This site on Prp, the ribosomal processing cysteine protease of Mahella, posed a mixed chemical problem. Its loops expose backbone groups that need hydrogen-bond partners, while the adjoining helices intersperse nonpolar side chains with polar and acidic ones that are costly to bury unpaired. The starting design was an 86-residue minibinder. All structures were computed, as was each verdict on whether a change helped, hurt or preserved binding; nothing was measured.

Target: MISVKFYKAENGSIKGFSIEGHANYGDEGGDIVCAAVSMVAQTTALSLQELLNIPIQLEMDKGNMICFLPDEYGRTQDDAQLLLRAMELGLKNIEQGYKGNIRIIEEGV

Starting binder: DALYDLSSEEGRKRAAEIMARFLEKKAEKTDDPEVKELYRRAAKLYRKFASRPGYALVAMGFIANVIAMGGNPEVMRVLLEEFEKL

A model of the two together, with the target as the first chain:
């Protein structure tokens, strides 16, 4: 099972996300979820970094990922939240079709 | 491992082939000929961009996100038209 955590402040703004766990290899749903989550998550991180010039904290290690935004990053805050909410919406849609393969978790910060 | 490493060519090729096969299966199960063709075009783009570094991966991620949300055909058409130029 793949676990995706979204770290949210009290006002609902997304401060970061983490992805960990294992795809169920040999299960068709596991391979598809692994590929889709990889593409959505890594595209979001790249967009924050390259399109919005936000100095994100990004770690990729042995198929796990963490991505955190700095406390302040100027006038791109609304754009960053749109990208992060689009990621969350897309992953929640995947979760609906593949409940045994992915779980989306909110974590307060 | 929860993710493919899309910074590597091998990771991109493996993830892209899985997505392309998934989209081809969706096309086979779709009755609307316009939507069926959009799925086939998306699968072709995934295979085209798999060996290309950088911005091709961004295109693939936006297409995956639209498809994951049940894909408005008009949004899919616009995205495919733009990315097919790359």

Each design was made from, and compared with, the best one so far, called the reference.

## Design 1: positions 3, 18, 65 and 69

Following Leu3 to Ser, Ile18 to Arg, Asn65 to Arg and Met69 to Arg, the target was predicted to be bound less well. The variant could not be placed reliably. In the reference, binder Leu3 sat among target Ile19, Val37, Met60 and Met65, which a small polar serine would probably fill poorly, but no single change could be blamed.

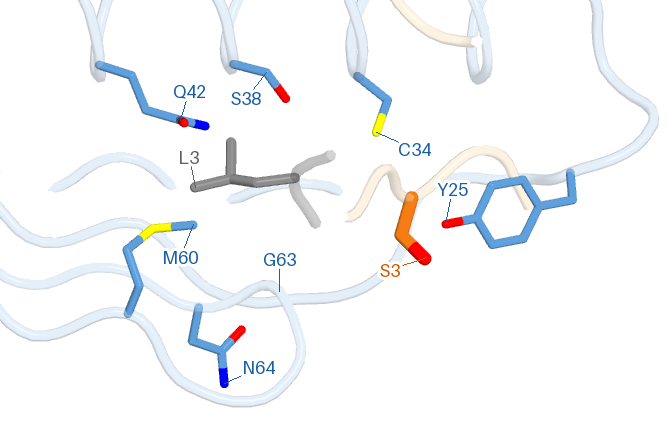
Leu3 to Ser, laid onto the earlier pose near target Ser38, Met60 and Gly63, with the old side chain gray, the new one orange and target residues blue. Dashes in these pictures mark polar contacts in a single prediction; the text counts only contacts that most of the models share.

## Design 2: position 69

When Met69 to Arg was introduced alone, predicted binding was essentially unchanged. This loop methionine had rested on target Leu89, whereas arginine only grazed target Asn93. The methionine contact was apparently dispensable, and the reference stayed.

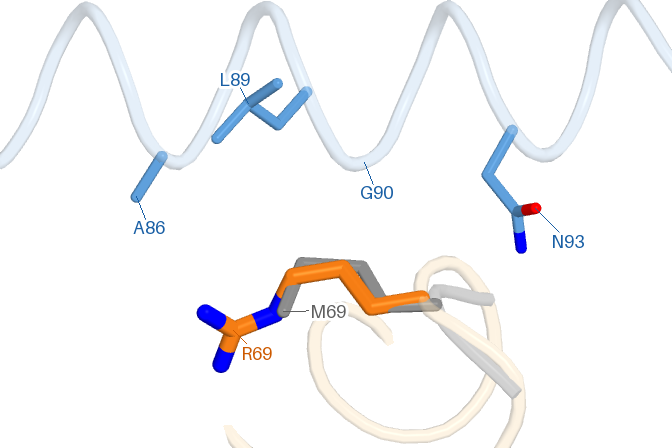
Met69 to Arg beside target Leu89 and Asn93.

## Design 3: position 4

The Tyr4 to Thr variant was expected to bind more weakly. In the binder's N-terminal loop, Tyr4 had lain against target Cys34 and Ala35 and made backbone hydrogen bonds to target Ser38 and Gln42. No dependable model of the variant emerged, but a short, beta-branched threonine may both cover less surface and disturb that backbone.

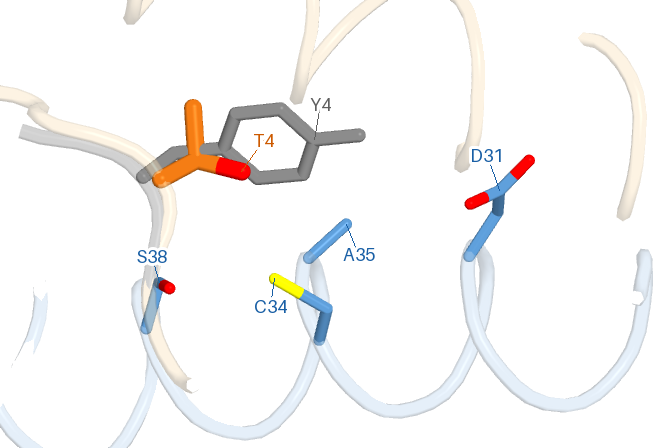
Tyr4 to Thr near target Cys34, Ala35 and Ser38.

## Design 4: position 2

After Ala2 to His, the target was predicted to be held less tightly. Binder Ala2 had fitted against target Ile2, Glu20 and Gly21, pairing its backbone with target Gly21 and Gly63. The variant's position was uncertain; plausibly, an imidazole ring is too bulky where the chains approach so closely.

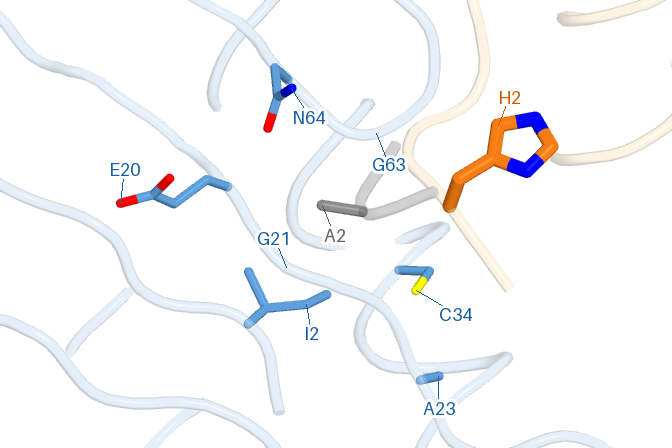
Ala2 to His near target Ile2, Glu20, Gly21 and Gly63.

## Design 5: positions 1 and 65

Introducing Asp1 to Phe and Asn65 to Val left computed binding about the same. The binder's first residue gave up backbone hydrogen bonds to target His22 and Ala23 and leaned on target Cys34 instead. In helix 3, valine met target Val40, which asparagine had only brushed. New nonpolar contact may have offset the lost bonds, and neither change was kept.

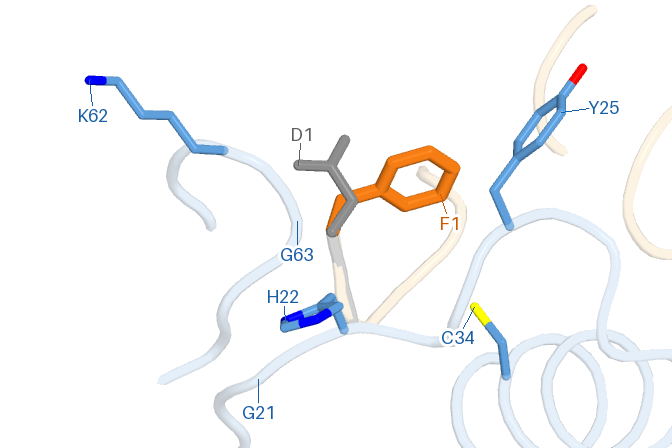
Asp1 to Phe near target His22, Cys34 and Gly63.

## Design 6: positions 2, 6, 57 and 60

The variant with Ala2 to Val, Leu6 to Lys, Leu57 to Phe and Met60 to Ala was predicted to bind more weakly. Binder Leu6 and Met60 had both touched target Met39, so a charge and a truncation could have spoiled that nonpolar patch. Valine might also have crowded binder position 2. Without a trustworthy structure, these remained guesses.

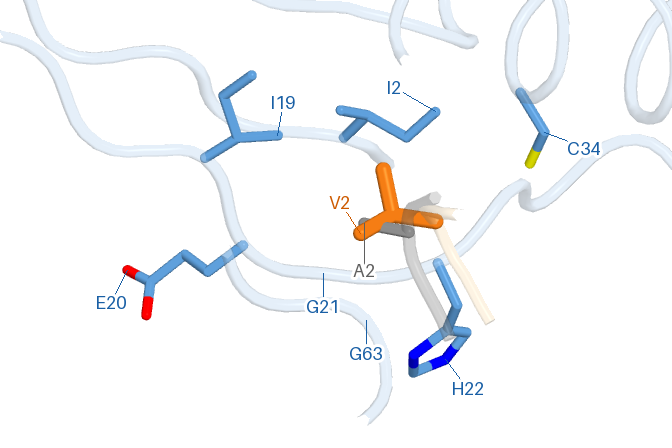
Ala2 to Val near target Ile2, Glu20 and Gly21.

## Design 7: positions 19 and 57

Following Met19 to Arg and Leu57 to Ile, the target was expected to be bound about as well as by the reference, which stayed. In helix 1, arginine preserved the contacts with target Ala35, Ala36 and Met39, presumably through its aliphatic stem. Binder Ile57 lost the backbone hydrogen bond to target Thr43, while binder Asn65 gained a bond to the backbone of target Ala86.

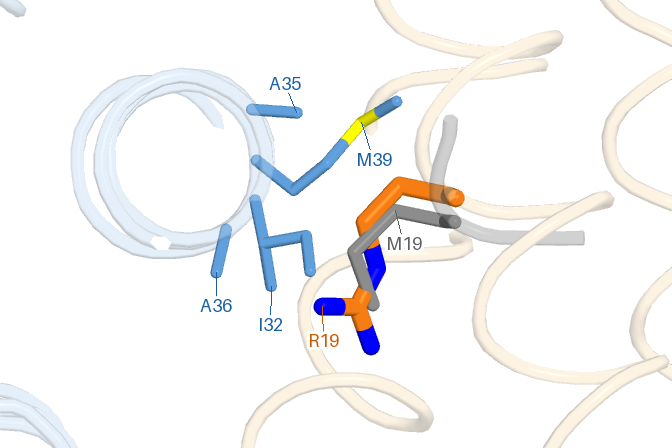
Met19 to Arg beside target Ala35, Ala36 and Met39.

## Design 8: position 68

When Ala68 to Phe was introduced, predicted binding improved. At the end of binder helix 3, alanine had touched target Gly90 and Ile94; the ring reached target Ile32 and Ala36 while keeping Ile94. It probably filled nonpolar space between target helices that a methyl group left empty. This became the reference.

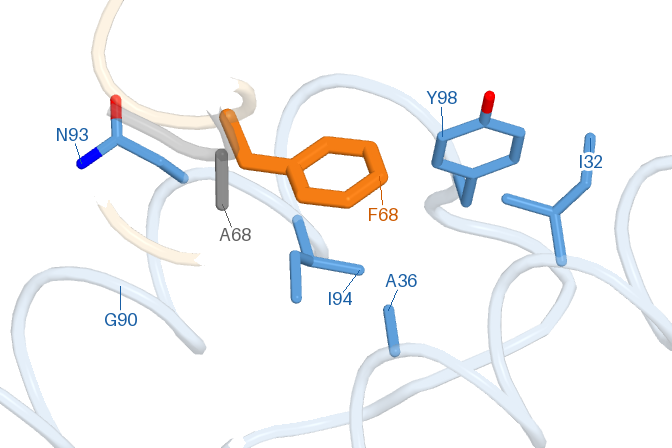
Ala68 to Phe among target Ile32, Ala36 and Ile94.

## Design 9: positions 1 and 58

The Asp1 to Val and Val58 to Thr variant showed modelled binding on par with the reference and was not kept. Binder Val1 retained the bonds to target His22 and Ala23, which use its main chain and need no carboxylate. In helix 3, the more polar threonine stayed on target Thr43 but left target Leu46, at no evident net cost.

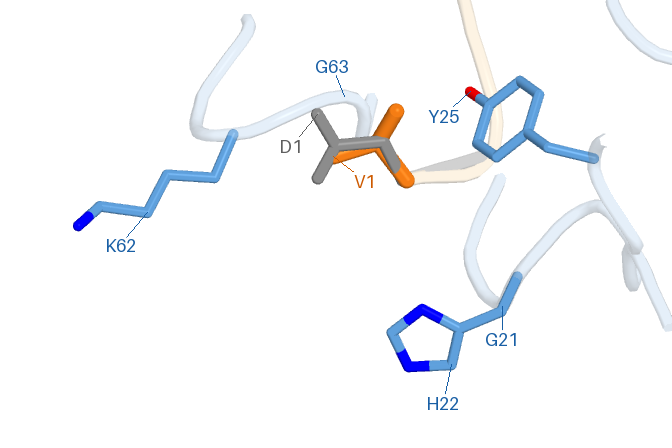
Asp1 to Val near target His22, Lys62 and Gly63.

## Design 10: positions 7, 46, 58 and 64

Following Ser7 to Thr, Tyr46 to Leu, Val58 to Ile and Ala64 to Val, the target was predicted to be bound better. In binder helix 3, Ile58 extended to target Leu51, and Val64 settled on target Ala36, Met39 and Val40, where alanine had hardly reached. Binder Thr7 stayed marginal, and Leu46 in binder helix 2 drew back from target Met39. Fuller packing along helix 3 was the likeliest explanation, though no change was isolated. All four were carried forward.

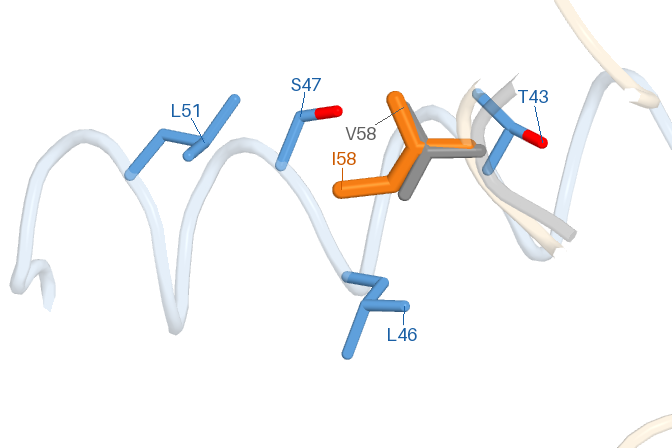
Val58 to Ile beside target Thr43, Leu46 and Leu51.

## Design 11: positions 15, 25, 46 and 68

When Ala15 to Lys, Lys25 to Tyr, Leu46 to Ile and Phe68 to Trp were introduced, predicted binding was greatly weakened. No convincing complex resulted, so only the old contacts offered clues. Tyrosine could not replace the salt bridge from binder Lys25 to target Glu28, lysine added bulk and charge where binder Ala15 met target Ala35, and tryptophan may have outgrown the phenylalanine's space.

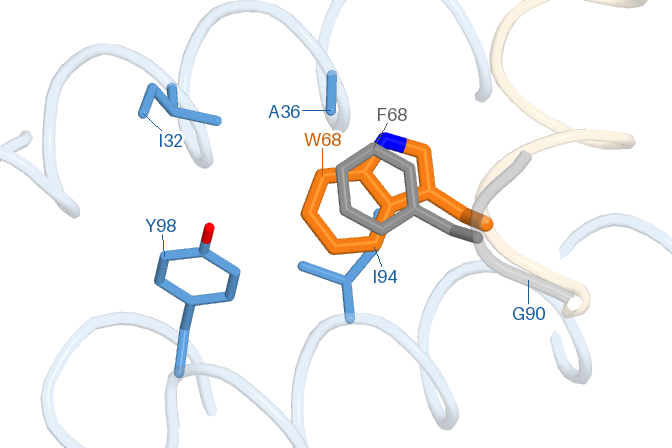
Phe68 to Trp near target Ala36, Ile94 and Tyr98.

## Design 12: positions 3 and 16

The Leu3 to Asn and Ala16 to Phe variant was expected to bind far more weakly. Binder Asn3 bonded to the backbone of target Asn64, but leucine's packing against target Ile19, Val37 and Met65 vanished, as did the backbone pairing of binder residues 2 and 3 with target Gly63. Binder Phe16 gained contact with target Met39. Losing the hydrophobic anchor probably dominated, although the changes were not separated.

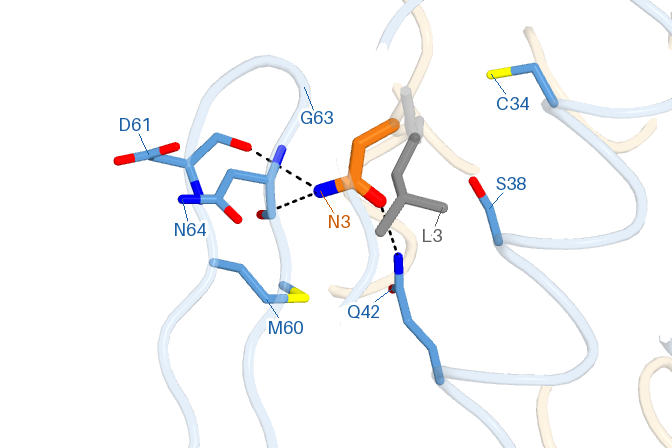
Leu3 to Asn near target Ser38, Gly63 and Asn64.

## Design 13: positions 23 and 69

With Leu23 to Phe and Met69 to Arg, the target was predicted to be bound better, and both changes entered the reference. Binder Arg69 lay against target Asn93 in place of Leu89, and binder Phe68 picked up target Ile32 and Tyr98. Binder Phe23, in helix 1, made no lasting target contact but might have adjusted the fold. Since the arginine had been neutral in design 2, the contacts did not settle which change mattered.

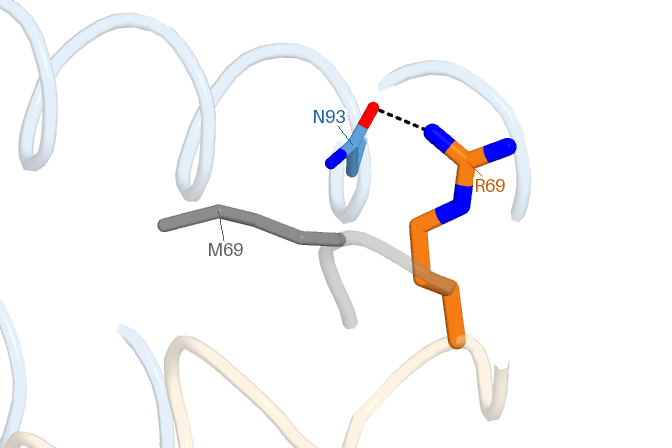
Met69 to Arg beside target Asn93, with the old binder laid onto the new pose.

## Design 14: position 57

Introducing Leu57 to Phe improved computed binding. This helix 3 residue stayed on target Leu46, while its backbone hydrogen bond to target Thr43 passed to binder Ile58, which lost some packing. Binder Tyr55 and Phe62 gained target Leu46 and Leu83, respectively. The ring seemed to reseat its neighbours, a benefit that other changes may have masked in design 6. This became the reference.

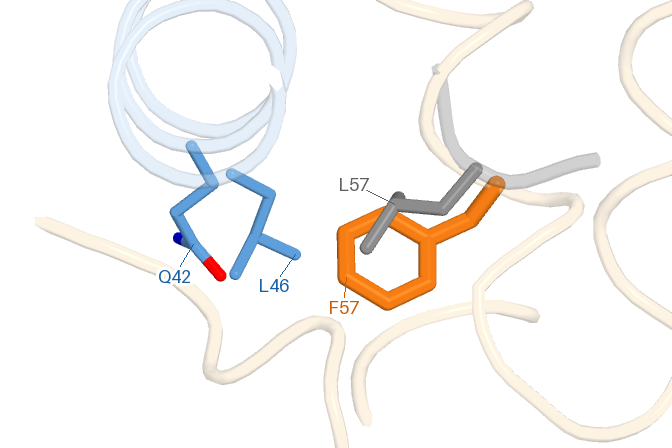
Leu57 to Phe beside target Gln42 and Leu46.

## Design 15: positions 2 and 65

The Ala2 to Pro and Asn65 to Met variant was predicted to match the reference, which stayed. Proline, lacking an amide hydrogen, lost the backbone pairing with target Gly21 and Gly63 but nestled against both and target Asn64. Methionine likewise exchanged a hydrogen bond to target Ala86 for packing. The trades apparently balanced.

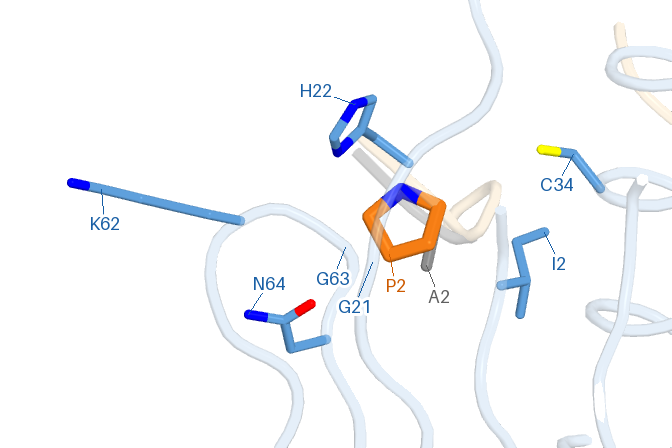
Ala2 to Pro near target Gly21, Gly63 and Asn64.

## Design 16: positions 5, 18, 57 and 69

Following Asp5 to Gly, Ile18 to Val, Phe57 to Ile and Arg69 to Lys, predicted binding was far worse. Binder Val18 and Lys69 kept their predecessors' partners, and binder Ile57 still touched target Leu46, but binder Tyr55 lost target Leu46 and Glu50. Removing the ring may have undone its benefit, and glycine may have loosened the N-terminal loop. The contacts alone did not explain so large a drop.

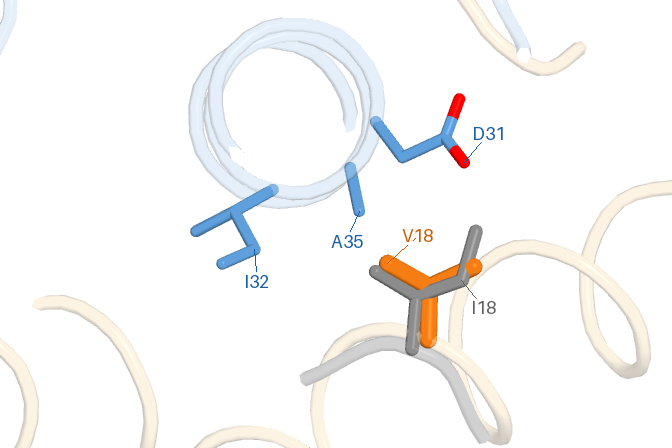
Ile18 to Val beside target Asp31, Ile32 and Ala35.

## What the predictions favored

Design 14 was the best overall, with predicted binding far better than the start. It carried Ser7 to Thr, Leu23 to Phe, Tyr46 to Leu, Leu57 to Phe, Val58 to Ile, Ala64 to Val, Ala68 to Phe and Met69 to Arg.

Final binder: DALYDLTSEEGRKRAAEIMARFFEKKAEKTDDPEVKELYRRAAKLLRKFASRPGYAFIAMGFIVNVIFRGGNPEVMRVLLEEFEKL

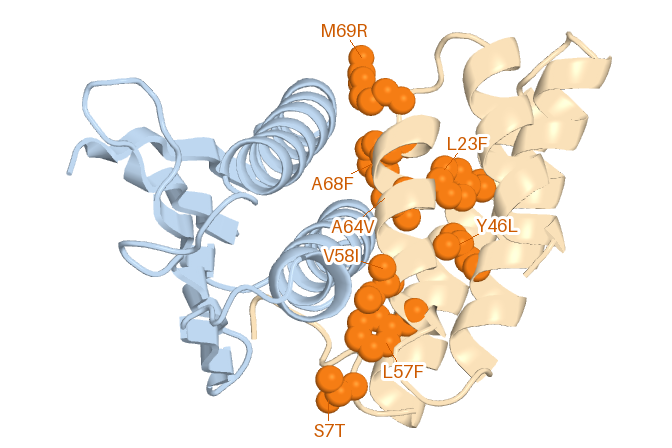
The whole final complex, with the target pale blue, the binder pale orange and side chains that differ from the start as orange spheres.

The predictions favored a binder N-terminal loop with a compact residue at 2, leucine at 3, tyrosine at 4, and backbone hydrogen bonds to target Gly63, Ser38 and Gln42. Binder helix 1 covered target Ile32, Ala35 and Met39 through Ala15, Ile18, Met19 and Phe22, while its Lys25 paired with target Glu28. The clearest gains came in helix 3, from phenylalanines at 57 and 68, each tested alone, and probably from larger aliphatic residues at 58 and 64.

Binder positions 1, 19, 65 and 69 tolerated quite different side chains. The predictions argued against histidine at 2 and threonine at 4. Less directly, from combined changes, they argued against a polar residue at 3, new charges at 6, 15 or 18, glycine at 5, tryptophan at 68, and giving up the salt bridge at 25.